Changing a nanobody against a clostridial DUF327 protein

The target was a DUF327 domain-containing protein from Clostridia.

Target sequence: MRVSLSPEFGLPKDLLIHKEQSGQKFSEQLNVAEKTHLKYQMDLEFNAINEIGQRLCKKMLLKDLKEYRQRIAEFLKICISQGFSFKENYFQTRYGRSKVLSMIKIVNQKLIDLAQELLLENRDSLKVMALVDEISGLLLDIYA

Starting nanobody, numbered sequentially along the chain: EVQLVESGGGLVQAGGSLRLSCVASGIDFENAVLAWYRQPPGNERDWVATIVRDVTAYADSVKGRFTVSRDNAKNTLYLQMNSLEPEDTATYYCWDDWNDIWGQGTLVTVSS

Structure prediction before any mutation:
């Protein structure tokens, strides 16, 4: 079976279904060493995403946005599949899962706003910077 | 599954017009980053036009003659080609940038 990460802009459809078993029990069974390793991996990926975001602000190329979106989608897939085990029981609740899914939708919308801005002949570097900063803040709020 | 299906190609006299269609399925069409490319005989694929929501961009060679548009109700991307020249002869492809999905292509032949 092929895992599809995206018929939708920015996010695979299976990550948008909040009624599935988010926060799977096996993610709650990770020991302290495993949780520390996953957090370190997520920190590294977050930093990589931000480096691409800085390149977008400087070069403003649509091709760099594709890499940015793909890395964000992979990052968020891990956040959802692990049930955010790094944050104890927060995401075992329906409220917590719904809030995270809402933030993911906002990230997807801002990625589309970036694509639209980067297509303009007179693209506004301040608007690109603002969108990149907003995405970074949302990703941080999701996983930290 | 994502699918893109082009249609509307054919033989047309120089100075004429054609409208190409690309019907998309399995995507969030309204928010997709969609493009037209063309491959002239014996050459590589060249970018023609891109559309994101209502914002469009065109290659210099087609500006003023070609118009990209879409109908969200029909999940259909269009390329209106006017004032066609023999140099526009190519197989035209629809492309979904986010999914790296190409259509099968539709051949346009412009005779002098």
């Amino acid at each position: 079976m092929r895992v599809s990460l995206s018929p939708e802009f920015g996010l695979p459809k299976d990550l948008l279904i909040h009624k599935e078993q988010s926060g799977q029990k096996f993610s709650e069974q990770l020991n302290v060493a495993e949780k520390t390793h996953l957090k370190y991996q997520m920190d590294l990926e977050f930093n990589a995403i931000n480096e691409i975001g800085q390149r977008l602000c400087k070069k403003m190329l649509l091709k760099d946005l594709k890499e940015y979106r793909q890395r964000i989608a992979e990052f968020l897939k891990i956040c959802i599949s692990q049930g955010f085990s790094f944050k104890e029981n927060y995401f075992q609740t329906r409220y917590g899962r719904s809030k995270v899914l809402s933030m993911i939708k906002i990230v997807n919308q801002k990625l589309i706003d970036l694509a639209q801005e980067l297509l303009l002949e007179n693209r506004d570097s301040l608007k690109v910077m603002a969108l990149v900063d907003e995405i970074s803040g949302l990703l941080l709020d999701i996983y930290a | 599954e994502v699918q893109l299906v082009e249609s509307g190609g054919g033989l047309v006299q120089a100075g004429g017009s054609l409208r190409l269609s690309c019907v998309a399925s399995g995507i969030d069409f309204e928010n997709a980053v969609l493009a037209w490319y063309r491959q002239p005989p014996g050459n590589e694929r060249d970018w023609v036009a891109t559309i994101v929501r209502d914002v469009t961009a065109y290659a210099d060679s087609v500006k003023g003659r070609f118009t990209v548009s879409r109908d969200n109700a029909k999940n259909t991307l269009y390329l209106q080609m006017n004032s066609l020249e023999p140099e526009d002869t190519a197989t035209y492809y629809c492309w979904d940038d986010w999914n790296d999905i190409w259509g099968q292509g539709t051949l346009v032949t412009v005779s002098s």

All structures and binding outcomes described here were predicted by a computational model, not measured.

The first design carried Val33→Phe in CDR1, and predicted affinity fell. The valine had only grazed target Phe9 and Ala115, and with phenylalanine the nanobody could not be placed reliably. The larger ring may have been hard to accommodate in this sequence. The starting nanobody remained the working design.

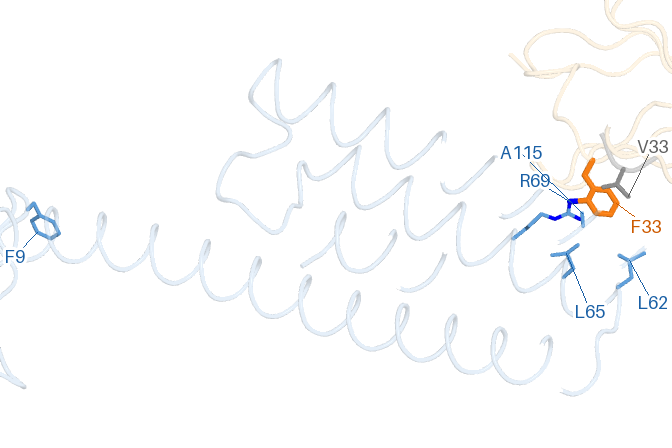
Val33→Phe, with the old side chain in gray, the new one in orange, and target Phe9, Leu62, Leu65, Arg69 and Ala115 in blue. These views use one predicted model apiece and draw its polar contacts as dashes; the description keeps to bonds found in a majority of the models.

Gly26→Phe/Val55→Met was predicted to be severely damaging and was dropped. Gly26 in CDR1 had made no consistent contact, whereas Val55 in CDR2 had rested against target Gln116, Leu119 and Leu120. No dependable binding mode remained. Disturbed packing at position 55 was a plausible cause, but the two changes were not separated.

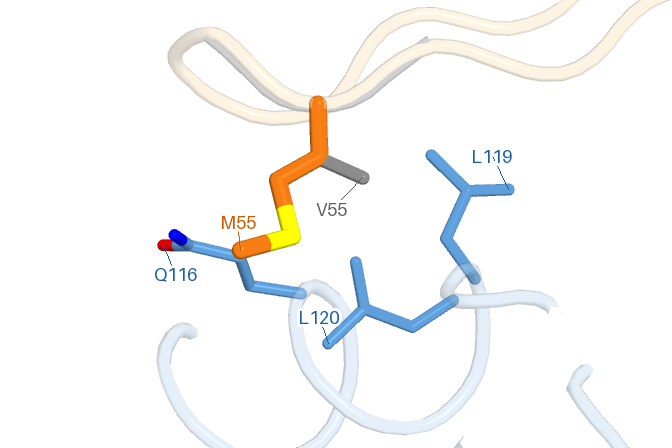
Val55→Met, overlaid on the earlier pose, with target Gln116, Leu119 and Leu120.

With Ile27→Met/Thr50→Asp, predicted affinity fell sharply, and the working design stood. Ile27 in CDR1 had lacked a steady partner, while Thr50 in CDR2 had lain against target Leu119. The new complex was uncertain. A carboxylate is costly to bury beside a leucine, although the methionine could also have contributed.

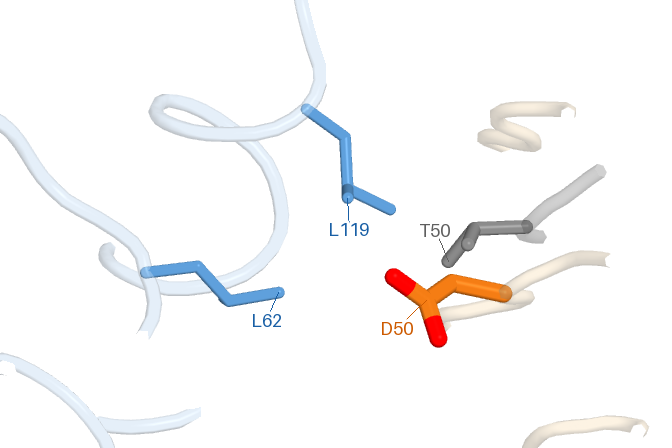
Thr50→Asp with target Leu62 and Leu119.

Ala57→Asn in CDR2 raised predicted affinity and entered the working design. Both side chains packed against target Leu119, so the contacts offered no clear explanation. Asparagine adds a small, neutral amide capable of hydrogen bonding, which may have suited this spot at the end of a target helix.

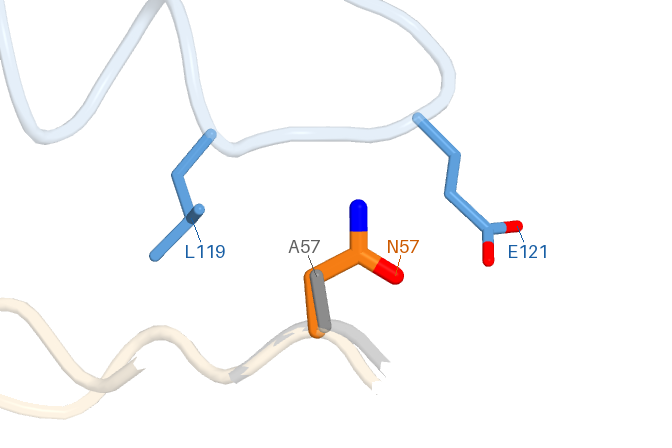
Ala57→Asn with target Leu119 and Glu121.

Val33→Phe, now made alongside Asn57, was predicted to be strongly damaging and was not kept. Where valine had brushed target Ala115, the ring packed against both Leu62 and Ala115, and binder Asp28 no longer sat near the like charge of target Glu8. These apparently favorable differences did not explain the result.

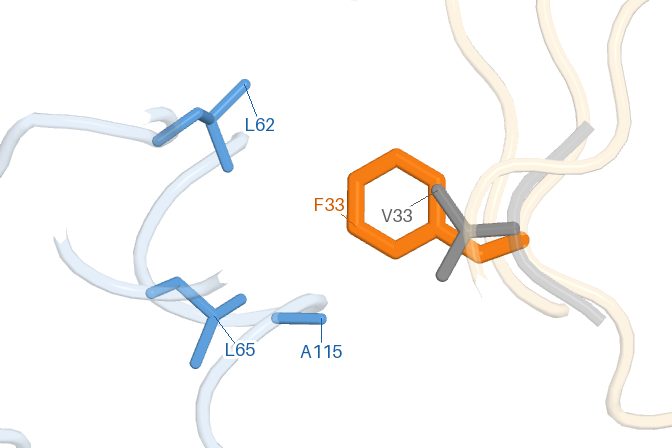
Val33→Phe with target Leu62, Leu65 and Ala115.

Predicted affinity dropped steeply with Asn31→Trp in CDR1. The asparagine had leaned on target Ile112, and the tryptophan variant had no trustworthy placement. Although an indole can pair well with isoleucine, it probably needed more room than this site offered. Asn31 stayed.

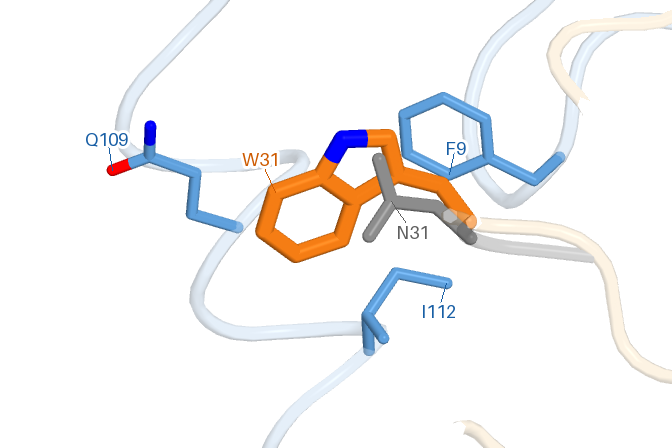
Asn31→Trp, overlaid on the earlier pose, with target Phe9, Gln109 and Ile112.

Ile51→Val in CDR2 was predicted to be tolerated, leaving affinity about level. Either residue made only glancing contact with target Leu119, so removing one carbon presumably mattered little to the interface. The working design kept isoleucine.

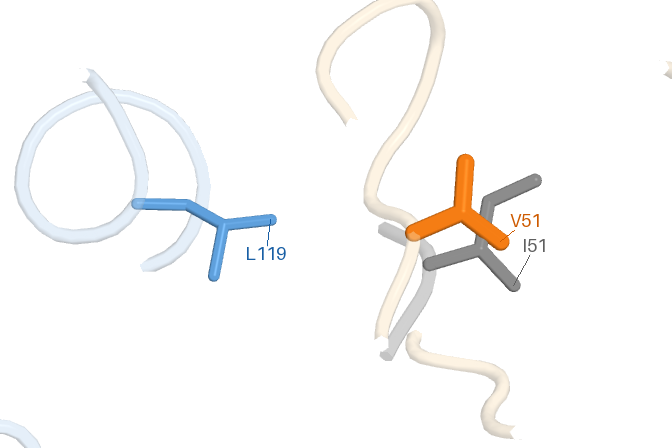
Ile51→Val with target Leu119.

At the neighboring position, Val52→Ile caused a large fall in predicted affinity. Valine had nestled against target Ala115, Gln116 and Leu119, but isoleucine left the binding mode unresolved. Such sensitivity to one added carbon suggested a tight fit against the target helix, where even a conservative change could be costly. Valine was retained.

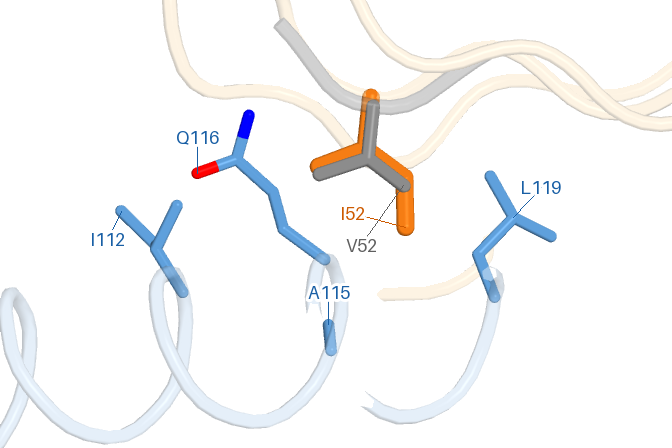
Val52→Ile with target Ile112, Ala115, Gln116 and Leu119.

Asn57→Met was predicted to be highly damaging and was set aside. Asparagine had contacted target Leu119, whereas methionine yielded no convincing complex. A nearby leucine was apparently not enough to make a long hydrophobic side chain suitable here.

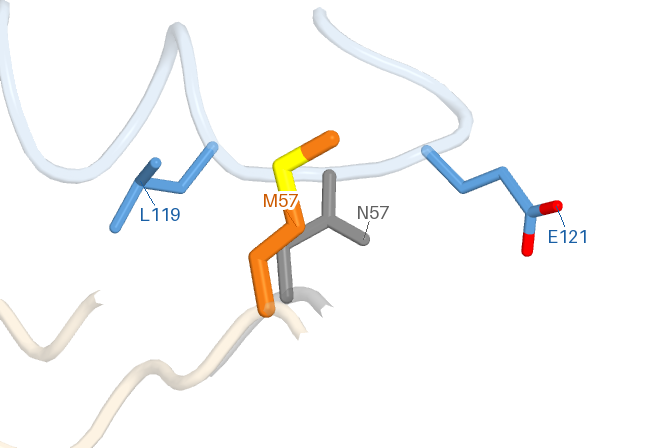
Asn57→Met with target Leu119 and Glu121.

The pair Asn57→Glu/Asp97→Leu lowered predicted affinity greatly, and neither change was carried forward. Beforehand, Asn57 had packed against target Leu119, and Asp97 in CDR3 had just reached target Lys66. Afterward the nanobody's position was uncertain, and the loss could not be assigned to either change alone.

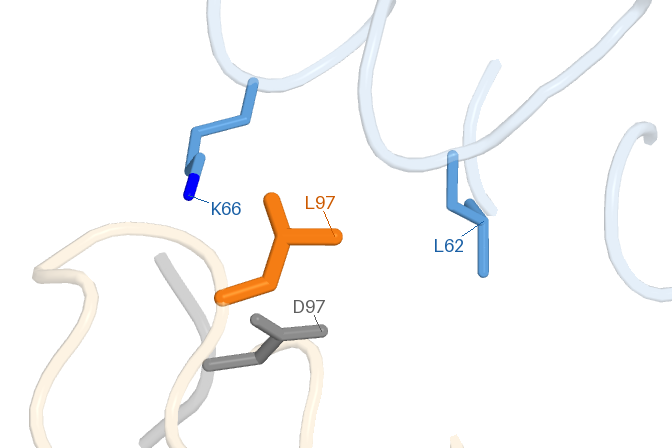
Asp97→Leu with target Leu62 and Lys66.

Asp97→Asn was predicted to be damaging, so the aspartate stayed. Its light contact with target Lys66 gave way to light contacts with Leu62 and Lys66, and binder Asp100 gained packing against that lysine. One reading was that the amide gave up a weak charge attraction without supplying much nonpolar surface in return.

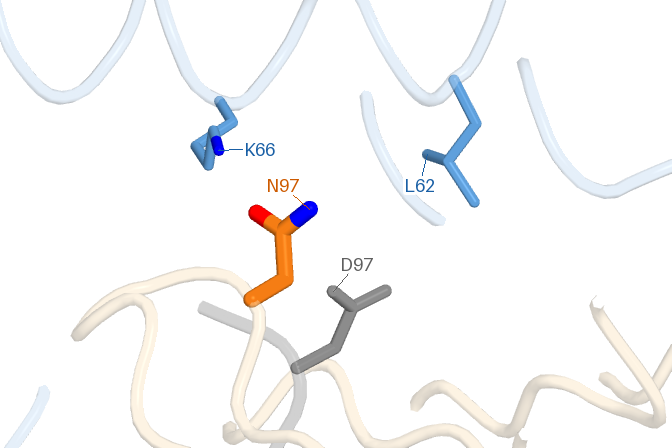
Asp97→Asn with target Leu62 and Lys66.

With Asp28→Ile/Asp97→Ile, predicted affinity rose, and both changes joined Asn57 in the working design. In CDR1, Asp28 had been close to the negative charge of target Glu8, and Ile28 packed against that residue instead. In CDR3, Ile97 turned a marginal contact into packing against target Leu62 and Lys66, whose long carbon chain offers a nonpolar surface. Relief of repulsion, better packing or both could have accounted for the gain. It came even though binder Arg53 lost packing against target Gln116, as did binder Trp98 against target Leu111 and Ile112.

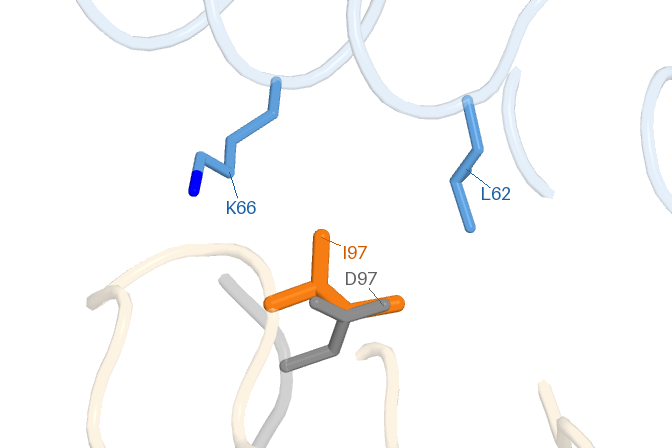
Asp97→Ile with target Leu62 and Lys66.

Asn57→Glu on its own reduced predicted affinity and was discarded. In the working design, Asn57 now both packed against target Leu119 and hydrogen bonded to its backbone. Glutamate preserved the packing but lost the bond and brought a negative charge near target Glu121. Both effects probably counted against it.

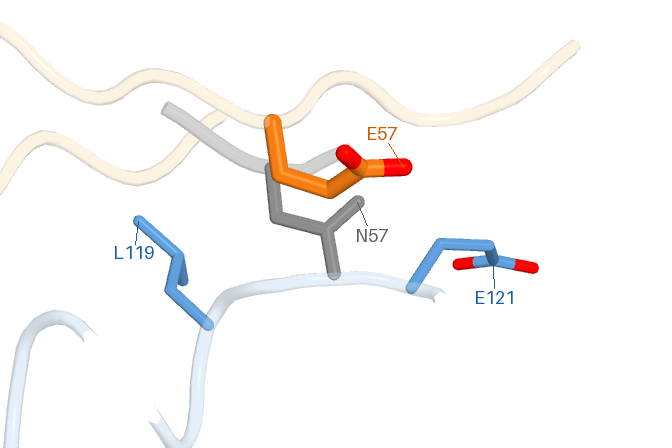
Asn57→Glu with target Leu119 and Glu121.

Trp98→Asp in CDR3 was predicted to be very damaging. The tryptophan had spanned target Leu65, Arg69 and Ala115, and without it no reliable complex emerged. Any attraction between aspartate and the arginine seemed a poor substitute for that broad aromatic surface. Trp98 remained in place.

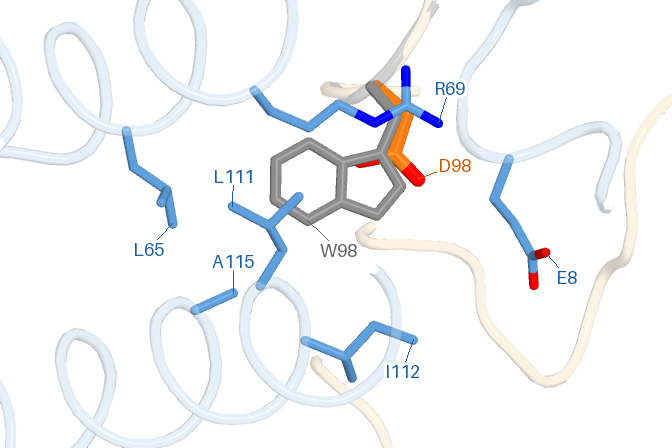
Trp98→Asp, overlaid on the earlier pose, with target Glu8, Leu65, Arg69, Leu111, Ile112 and Ala115.

For Thr50→Arg/Val55→Trp, predicted affinity fell a long way, leaving the working design unchanged. Arg50 still met target Leu119, and Trp55 added target Leu120 to the valine's contacts with Gln116 and Leu119. However, the nanobody shifted. Its Trp98 gained target Leu111, but its Val52 lost target Ala115, and its Asn57 lost both the packing and the hydrogen bond with target Leu119. One or both bulky residues likely pushed CDR2 out of its close fit.

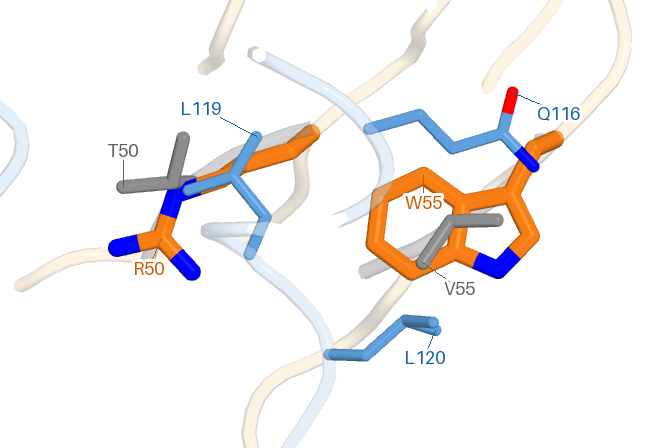
Thr50→Arg/Val55→Trp with target Gln116, Leu119 and Leu120.

Val33→Phe, made alongside Ile28, Asn57 and Ile97, was predicted to be advantageous and was kept. A faint contact with target Ala115 became packing against Leu62 and Ala115, just as when this change had been strongly damaging. The two backgrounds differed only by Asp28→Ile/Asp97→Ile. Since binder Ile97 also touched target Leu62, it may have given the ring a more hydrophobic setting than aspartate had, though a role for position 28 could not be excluded.

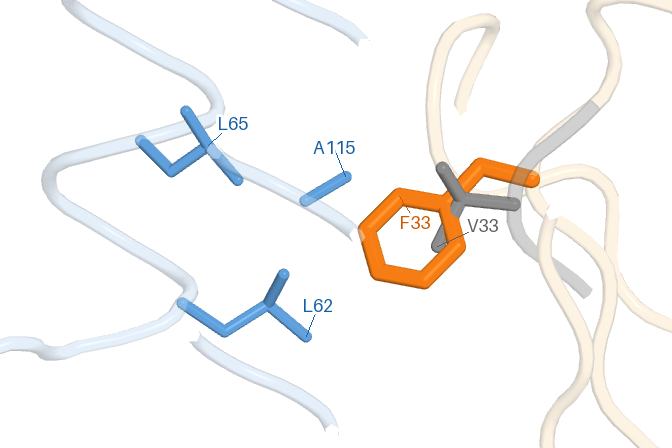
Val33→Phe with target Leu62, Leu65 and Ala115.

The best design overall carried Asp28→Ile/Val33→Phe/Ala57→Asn/Asp97→Ile. Its predicted affinity was far above that of the starting nanobody, and its interface was modelled with confidence.

Final sequence: EVQLVESGGGLVQAGGSLRLSCVASGIIFENAFLAWYRQPPGNERDWVATIVRDVTNYADSVKGRFTVSRDNAKNTLYLQMNSLEPEDTATYYCWDIWNDIWGQGTLVTVSS

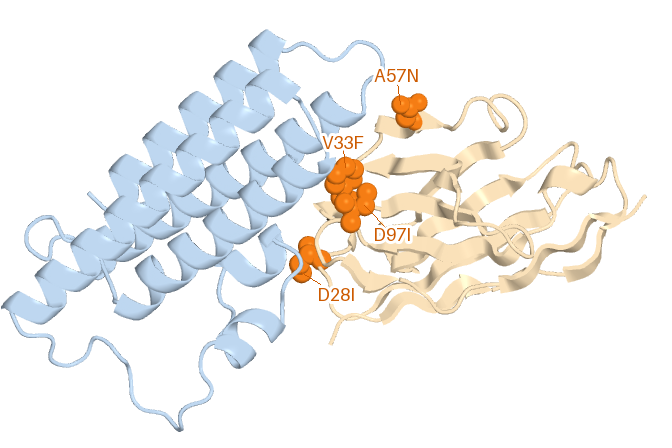
The whole final complex, with the target in pale blue, the nanobody in pale orange and the changed side chains as orange spheres.

Taken together, the predictions favored a hydrophobic group of binder residues over target Leu62, Leu65 and Ala115: tryptophan at 98, isoleucine at 97 and phenylalanine at 33. The phenylalanine helped only once both Ile97 and Ile28 were present, the latter ending up against target Pro7. Along the target helix from Ile112 to Leu119, they favored compact binder side chains, namely Asn31, Thr50, Val52 and Val55, with a neutral amide at 57 to bond to the backbone of target Leu119.

Salt bridges completed the modelled interface, joining binder Arg53, Lys63 and Asp100 to target Asp113, Glu121 and Lys66, respectively, although these binder positions were never varied.

The predictions argued against extra bulk at binder positions 31 and 52, methionine or glutamate at 57, asparagine at 97, and trading the ring at 98 for a small acid. Charged residues at 50, larger ones at 55 and an acid at 28 also looked unfavorable, but that evidence came only from paired changes.